How does a small helical protein grip a surface where greasy side chains, charged groups and stretches of backbone lie side by side? The greasy parts need covering, while any polar group that loses its water needs a new partner. That is the problem posed by this site on a bacterial chemotaxis phosphatase CheX-like domain-containing protein.

The target's sequence is: MIEHKPLFEAMKQAVSQTLENMAFVETMEHYDQSYELPAEDLVWTSMLIMDPVQGELHLAMSKALLVKLTAAIFALDVDEVTEDQLHDSLDELLNTIGGLFMSNLLTDNQTYRLGLPEFGKGELPAREPNSVIWKLMTTDEDPLQVIATGAPLVALKD

The starting design, an 86-residue minibinder, is: SEELKEAIKEARRALAELFIELGKRVNYISVSKSPSENLAELFAGIRKEMREYEKAGDDEERQRAILRKIASLLADLAEAIEALSQ

The predicted pose of the binder on its target:
């Protein structure tokens, strides 16, 4: 078993820091932890964790939230945002979150390896019994989720 | 000045485009948390300071401090990007 820090806090801090730094948006835990993201207009991106443990991360939100984040990232009005910018923003959000998550999770003498994000639309892949979900929201109460899957990764849960 | 604030906003947009393009081509693999291997943190710092410059109003002392921070971070970024070419 690898040395690691608390899993839940590692991801929560990574998401919070990323959204604040990239999109100037504060995040917090969703007030309703039984909330499910509607499948309508759902967008997501996913990446593999290859080392030191194997797993997969998904970042999911409504397209409406992604438009707001993308506009902030590119310093544009929301009606100026293109579909390519939406895809690129979501991918880069997860790329940054993944790196910060691993940095927060691991000790200073450990290394990590991540795959590149892959954008997707519609229904998320079927939920595995071995999953951890961070149900979050912006201060405007826009919900978003991060989902970790894969037995080696999920075994690190608090 | 308003002209410089608009130029900073345009630079922030261009930097976002660059950051995203680099992310498409580069795995953020870290052997350690050295500054040269924390590309995402460097981009985040630069973007934060550019936004702070846009918000600084007419406070010239604050504006100059932010520009010095941006210059320092851009130098670090250039070193980090050059390291990727090796």
């Amino acid at each position: 078993m690898i040395e690691h820090k608390p899993l839940f806090e590692a991801m929560k801090q990574a998401v919070s820091q990323t959204l604040e730094n990239m999109a100037f948006v504060e995040t917090m835990e969703h007030y309703d932890q039984s909330y499910e993201l509607p499948a309508e207009d759902l967008v997501w991106t996913s990446m593999l964790i290859m080392d030191p443990v194997q797993g997969e991360l998904h970042l999911a939100m409504s397209k409406a939230l992604l438009v707001k984040l993308t506009a902030a990232i590119f310093a544009l009005d929301v009606d100026e945002v293109t579909e390519d910018q939406l895809h690129d923003s979501l991918d880069e959000l997860l790329n940054t979150i993944g790196g910060l998550f691993m940095s927060n999770l691991l000790t200073d003498n450990q290394t990590y390896r991540l795959g590149l994000p892959e954008f997707g639309k519609g229904e998320l892949p079927a939920r595995e019994p071995n999953s951890v979900i961070w149900k979050l929201m912006t201060t405007d109460e826009d919900p978003l989720q991060v989902i970790a899957t894969g037995a080696p990764l999920v075994a690190l849960k608090d | 000045s308003e002209e410089l604030k608009e130029a900073i906003k345009e630079a922030r947009r261009a930097l976002a485009e660059l950051f995203i393009e680099l992310g498409k081509r580069v795995n953020y693999i870290s052997v350690s948390k050295s500054p040269s291997e924390n590309l995402a943190e460097l981009f985040a710092g630069i973007r934060k300071e550019m936004r702070e410059y846009e918000k600084a109003g007419d406070d010239e002392e604050r504006q100059r401090a932010i520009l010095r921070k941006i210059a320092s971070l851009l130098a670090d970024l250039a070193e980090a990007i050059e390291a990727l070419s090796q």

The binder meets the target with its first two helices and the loop between them. Every structure and every effect on binding described here comes from a prediction model's judgment of the interface, not from measurement. Each mutant is compared with the parent sequence, meaning the best design so far, and all substitutions are in the binder.

What does I8Y/N27S/Y28G do to the starting design? Ile8, in the first helix, has no lasting contact with the target. In the loop, Asn27 grazes target residues Leu114 to Leu116, while Tyr28 hydrogen-bonds to the target's Glu92 and rests on Asn95. Predicted binding is stronger, and this mutant becomes the parent sequence. The binder shifts: Ser27 hydrogen-bonds to the backbone of the target's Leu116, Gly28 pairs backbone to backbone with Leu114, and Tyr8 stays out of contact. Smaller residues may let the two backbones approach, though no one substitution can be credited.

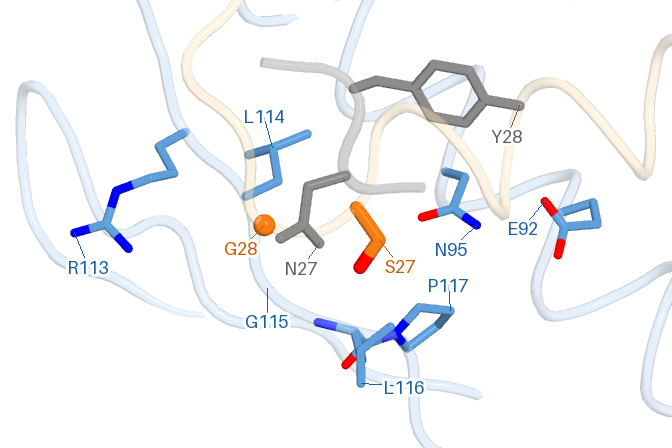
N27S/Y28G near the target's Glu92, Asn95 and Leu114 to Leu116, with old side chains in gray, new ones in orange and target residues in blue. Only one of the repeated predictions is pictured each time, with dashes for its possible hydrogen bonds; the text goes by what most predictions agree on, which may be fewer bonds.

How does S34P fare, near the start of the second helix, where Ser34 makes no lasting contact with the target? Computed binding goes down sharply, and the model cannot place the binder with confidence. Proline restricts the backbone and might disturb this turn, but the contacts offer no explanation.

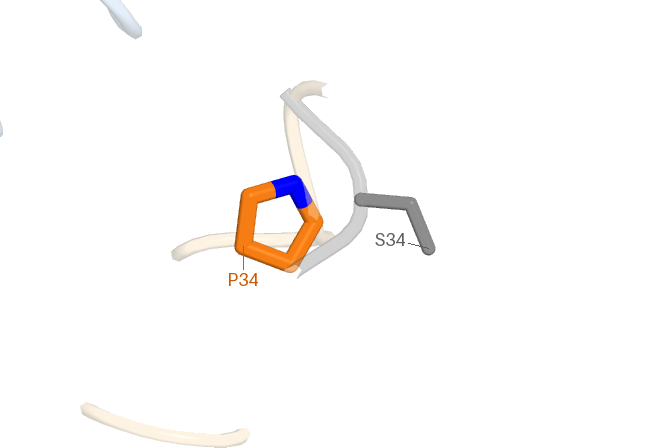
S34P, with no target residue near enough to be drawn.

What about S36N, in the same helix, where Ser36 hydrogen-bonds to the target's Tyr112? The calculation disfavors it. Asn36 keeps that bond and adds one to the backbone of the target's Gly99, but binder Ile20 loses contact with the target's Phe74. The longer side chain may gain its bond at the expense of fit elsewhere.

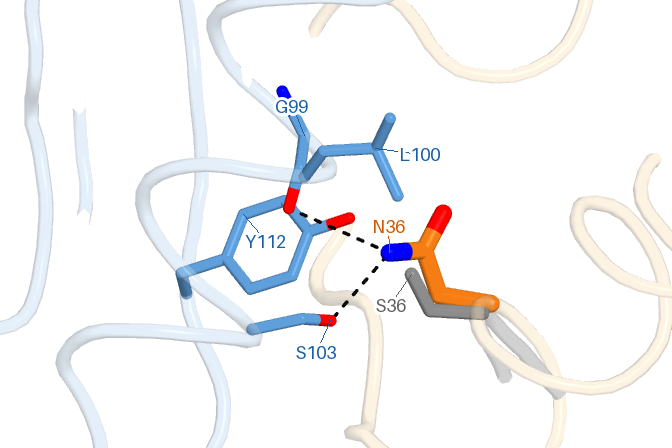
S36N beside the target's Gly99, Leu100, Ser103 and Tyr112.

Where does R47A lead? Arg47, in the second helix, forms a salt bridge with the target's Glu20, hydrogen-bonds to its backbone and lies against Asn21 and Phe24. Predicted binding is stronger, and the substitution is carried forward. Ala47 touches only Asn21, and binder Arg51 takes over the bond to the Glu20 backbone. Perhaps the small side chain relieves crowding, and an exposed salt bridge is worth little in competition with water.

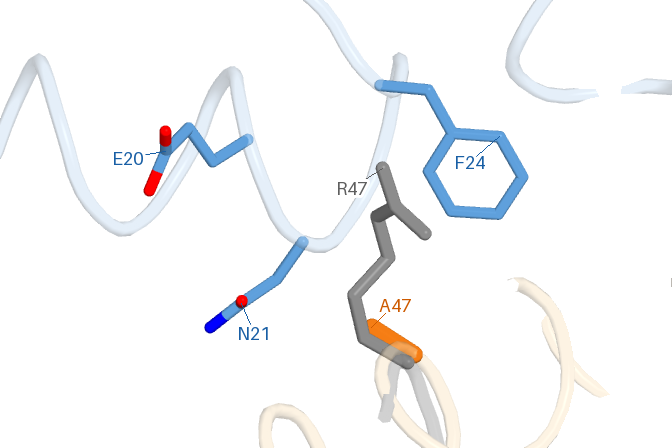
R47A with the target's Glu20, Asn21 and Phe24.

What follows from A16V/F19Y/V31I? In the first helix, Ala16 sits against the target's Ile73 and Phe74, and Phe19 nestles among Met22, Ile73, Glu92, Leu93 and Thr96. Val31, in the loop, lies on the target's Tyr112 and pairs with its backbone. This mutant is strongly disfavored by the calculation, which finds no reliable arrangement for the complex. Each substitution adds bulk at an existing contact, so crowding is plausible, but the blame cannot be divided.

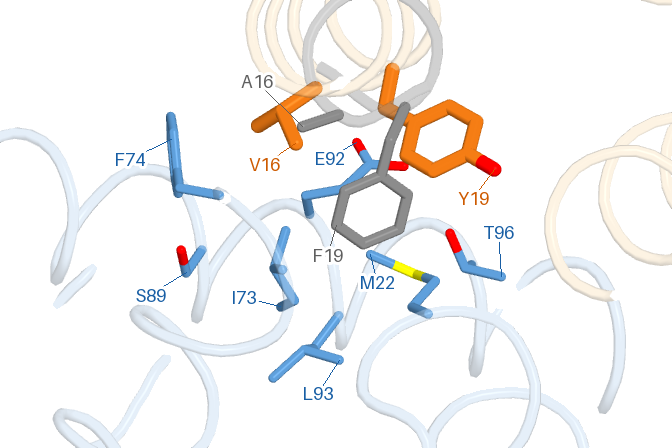
A16V/F19Y among the target's Met22, Ile73, Phe74, Glu92, Leu93 and Thr96.

How does the first helix respond to R12M/F19W/I20E? Arg12 touches the target's Phe24 and Ala75 and hydrogen-bonds to the backbone of Ala72, Phe19 fills the pocket just described, and Ile20 leans on the target's Asp88 and Glu92. Computed binding goes down. Met12 retains only Ala75, Trp19 stays in the pocket and hydrogen-bonds to Thr96, and Glu20 of the binder lands near the negative Asp88. Binder Leu15, Ala16 and Gly23 also lose contacts. Repulsion, the lost arginine bond and the larger ring could each contribute.

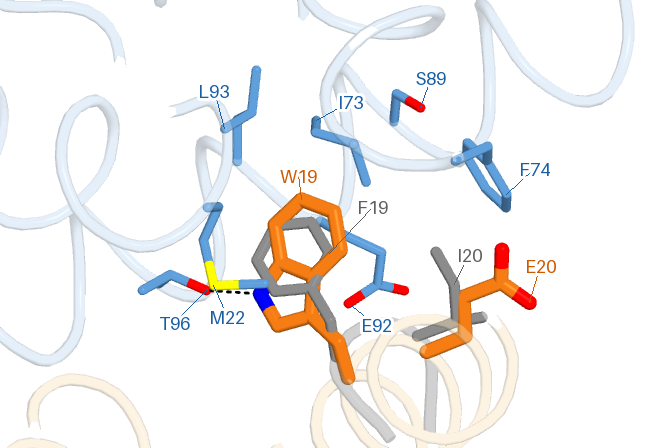
F19W/I20E with the target's Met22, Ile73, Phe74, Glu92, Leu93 and Thr96.

And V26P/V31A/R51S? Val26, at the end of the first helix, skims the target's Leu114, Val31 pairs with the target's Tyr112, and Arg51 bonds to the target's Glu20 backbone. Predicted binding is far weaker, with no trustworthy placement of the binder. Proline could distort the helix end, while alanine and serine shorten side chains that reach the target. Their effects cannot be separated.

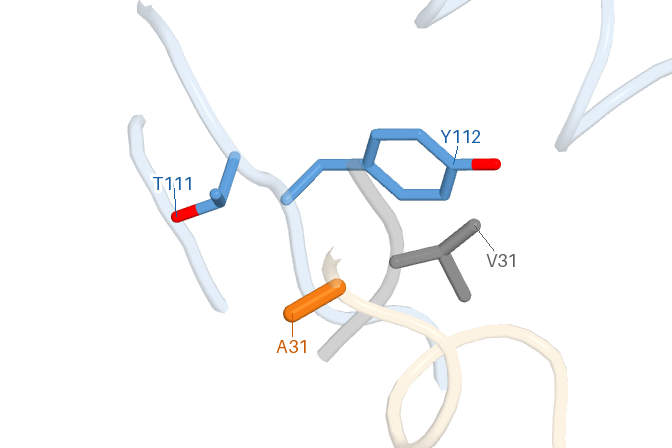
V31A next to the target's Thr111 and Tyr112.

What does I20R make of the spot where Ile20 rests against the target's acidic Asp88 and Glu92? Computed binding goes down. Arg20 only brushes these residues and Phe74, forming no salt bridge, and binder Leu15 and Phe19 lose some packing. With glutamate also appearing here in a disfavored mutant, the position seems to call for a compact nonpolar side chain despite its acidic neighbors.

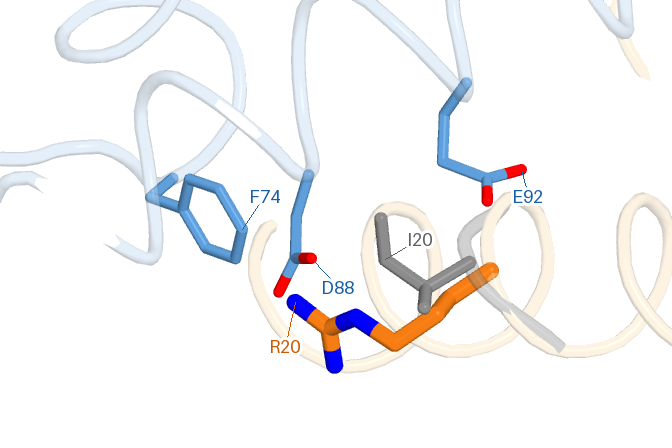
I20R facing the target's Phe74, Asp88 and Glu92.

What comes of G23S/S27K/I29G? Gly23, in the first helix, hydrogen-bonds through its backbone to the target's Glu92. In the loop, Ser27 bonds to the target's Leu116 backbone, and Ile29 lightly touches target residues Tyr112 to Leu114. The calculation heavily disfavors the mutant and settles on no convincing complex. Added bulk at 23, the missing hydroxyl at 27 and a looser backbone at 29 are all possible causes.

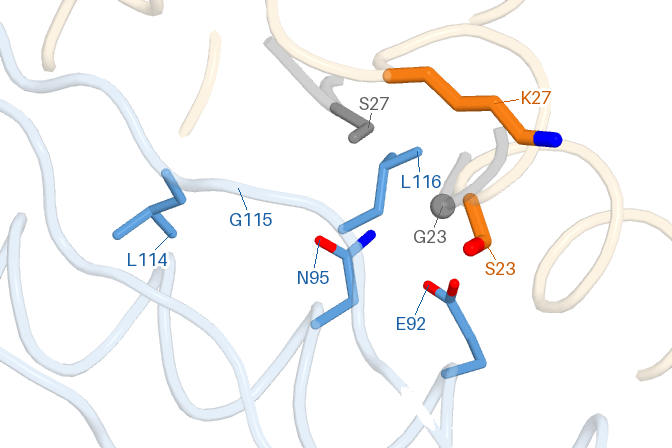
G23S/S27K near the target's Glu92, Asn95 and Leu114 to Leu116.

How does E37R turn out, given that Glu37 in the second helix just grazes the target's Ser103? Predicted binding is much weaker, and the binder's position becomes uncertain. So faint a contact does not explain this, although reversing a charge could affect the binder's own structure.

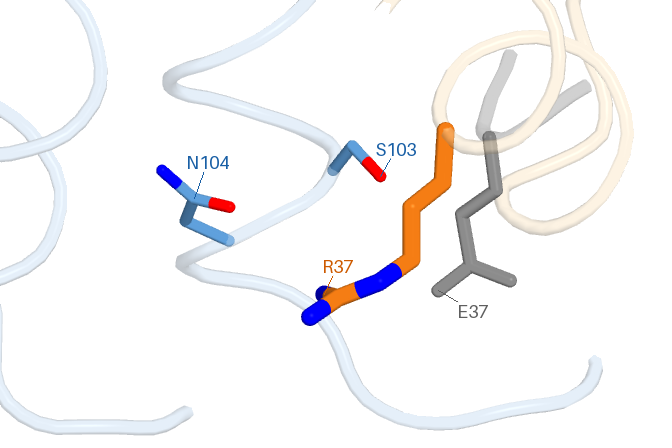
E37R close to the target's Ser103 and Asn104.

What is the effect of F43A, where Phe43 of the second helix lies against the target's Met22? Computed binding is essentially unchanged, and the parent sequence stays. Ala43 hardly reaches the target's Asn21, binder Leu15 and Phe19 lose some contacts, and binder Arg51 gains one with the target's Phe24. The ring appears dispensable, or its loss is offset.

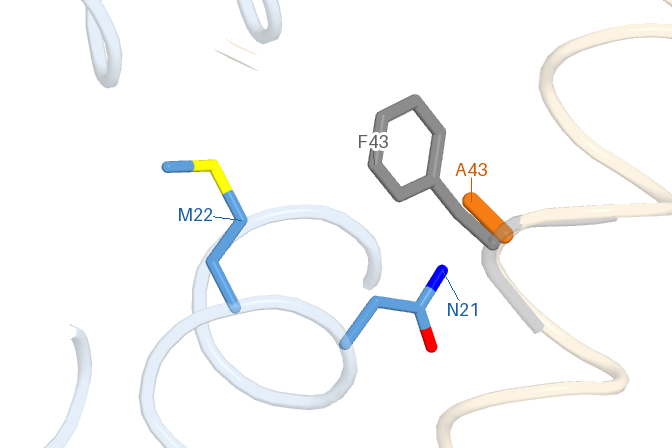
F43A beside the target's Asn21 and Met22.

What does I29G do alone, when Ile29 has only glancing contact with target residues Tyr112 to Leu114? Computed binding goes down steeply. Gly29 skims the same residues, but binder Ser27 loses its bond to the target's Leu116 and binder Ser36 its packing on Tyr112. Isoleucine probably holds the loop in shape for its neighbors, and its removal could account for much of the earlier drop with G23S/S27K/I29G.

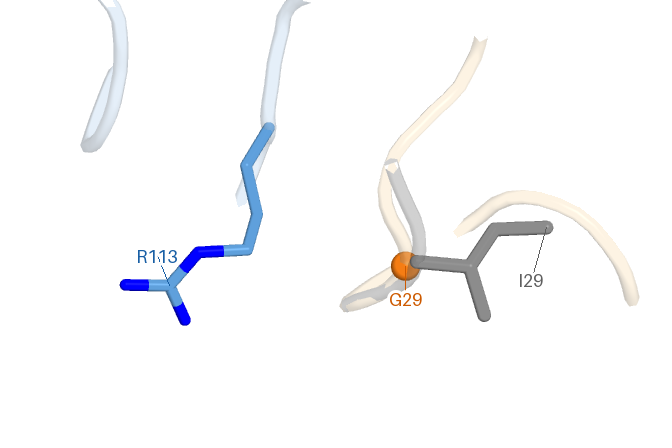
I29G near the target's Arg113.

What happens with K33Y, at the start of the second helix? Lys33 hydrogen-bonds to the backbone of the target's Ser103 and Leu106 and forms a salt bridge with Asp108, while lying near the like-charged Lys5. The mutant is strongly disfavored by the calculation. Tyr33 rests on the target's Gly99 and Ser103 with none of those polar links, and binder Ser27 again loses its bond. Lysine's positive tip likely suits this cluster of oxygens as a ring cannot.

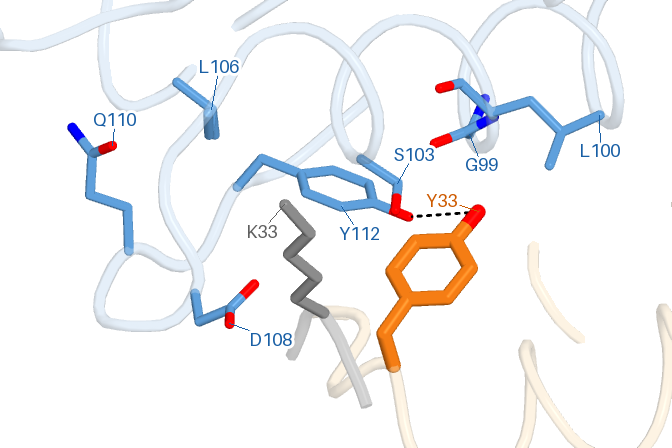
K33Y among the target's Gly99, Ser103, Leu106, Asp108 and Tyr112.

What does S27A change, where Ser27 both touches the target's Leu116 and hydrogen-bonds to its backbone? Predicted binding is far weaker. Ala27 keeps the touch but lacks the bond. Binder Lys24 gains a salt bridge with the target's Asp88, yet binder Leu15, Ala16 and Phe19 lose nonpolar contacts. Since only a hydroxyl is removed, it appears to help seat the whole binder.

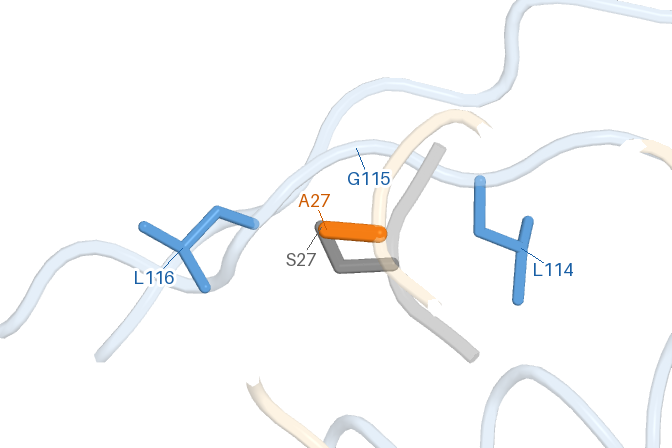
S27A alongside the target's Leu114, Gly115 and Leu116.

How about V26S, where Val26 closes the first helix and just reaches the target's Leu114? Computed binding goes up, and this mutant becomes the parent sequence. Ser26 hydrogen-bonds to the target's Asn95. The likely gain is a well-placed polar partner replacing a nonpolar group that covered little of the target.

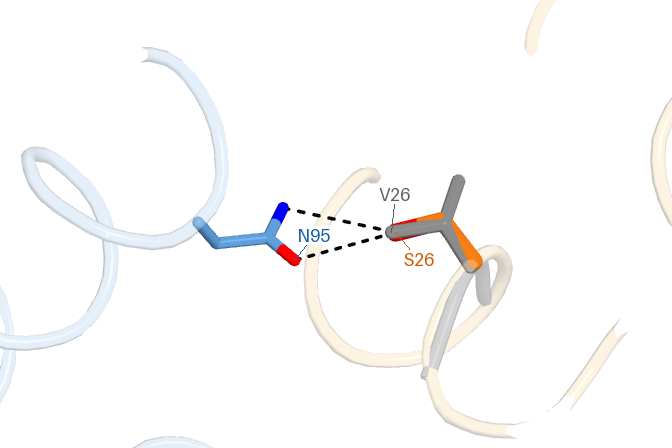
V26S with the target's Asn95.

How does this parent sequence take S34P/S36N/K55A? Ser34 and Lys55, both in the second helix, have no lasting target contacts, while Ser36 touches and hydrogen-bonds to the target's Tyr112. Predicted binding is weaker. Asn36 bonds to the target's Ser103, Tyr112 and Gly99 backbone, and Pro34 and Ala55 remain out of contact. Extra bonds again bring no net benefit. The complex forms this time, so proline at 34 does not always prevent it.

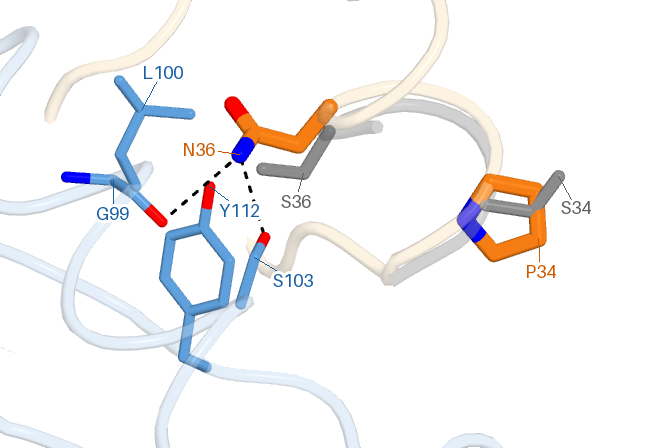
S34P/S36N with the target's Gly99, Leu100, Ser103 and Tyr112.

And what of R25E/S34P/S36N? Arg25, in the first helix, has no lasting target contact, nor does Ser34, and Ser36 engages the target's Tyr112 as before. Computed binding goes down sharply. Asn36 makes the same bonds as in the previous mutant, Pro34 grazes the target's Asp108, and Glu25 stays clear. The contacts do not explain the larger drop, which could reflect the charge reversal at 25 or the absence of K55A.

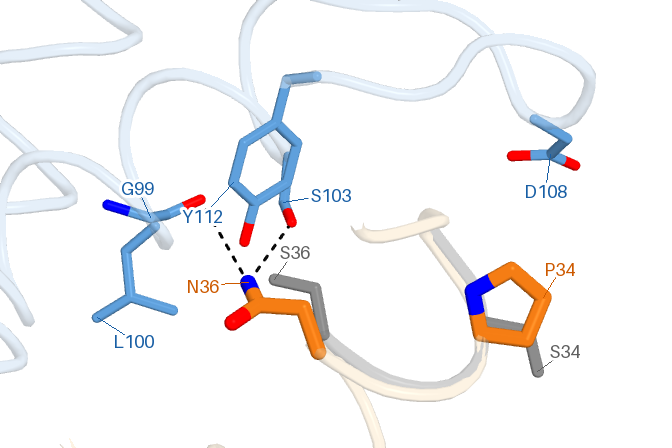
S34P/S36N with the target's Gly99, Ser103, Asp108 and Tyr112.

The best design overall carries I8Y/V26S/N27S/Y28G/R47A. Its predicted binding is far stronger than that of the starting design, and its interface is modelled with confidence.

Its sequence is: SEELKEAYKEARRALAELFIELGKRSSGISVSKSPSENLAELFAGIAKEMREYEKAGDDEERQRAILRKIASLLADLAEAIEALSQ

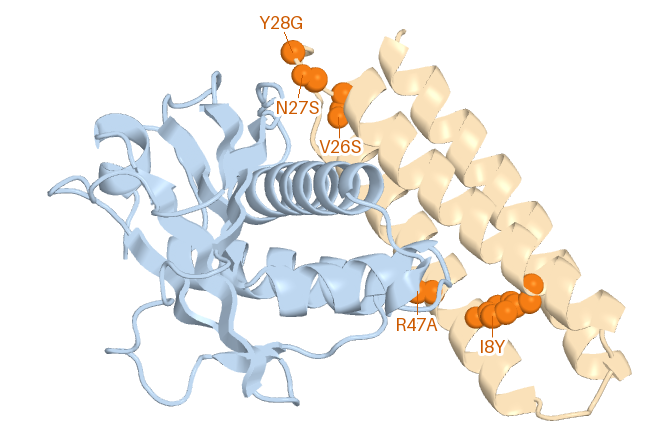
The whole final complex, with the target in pale blue, the binder in pale orange and side chains that differ from the start as orange spheres.

What, then, does this target want from a binder? The predictions favor a snug nonpolar face on the first helix, with binder Ala16, Phe19 and Ile20 covering the patch around the target's Met22, Ile73, Phe74 and Leu93. They also favor a loop that pairs with the target's backbone from Tyr112 to Leu116, using a serine hydroxyl at binder position 27, the backbones of Gly28 and Val31, and Ile29 as a likely brace. Just before the loop, a serine at 26 suits the target's Asn95. In the second helix, they prefer lysine at 33 for the oxygens around the target's Asp108, serine at 36 for Tyr112, and alanine at 47, with Arg51 reaching the target's Glu20 backbone. The ring at 43 matters little.

The calculations disfavor a charge at binder position 20, glycine at 29, tyrosine at 33, asparagine at 36 and arginine at 37. Every mutant with proline at 34 is also disfavored, as are those enlarging 16 or 19, though the latter are tested only in combination. Throughout, the predictions reward polar bonds that preserve the overall fit more than they reward simply adding bonds.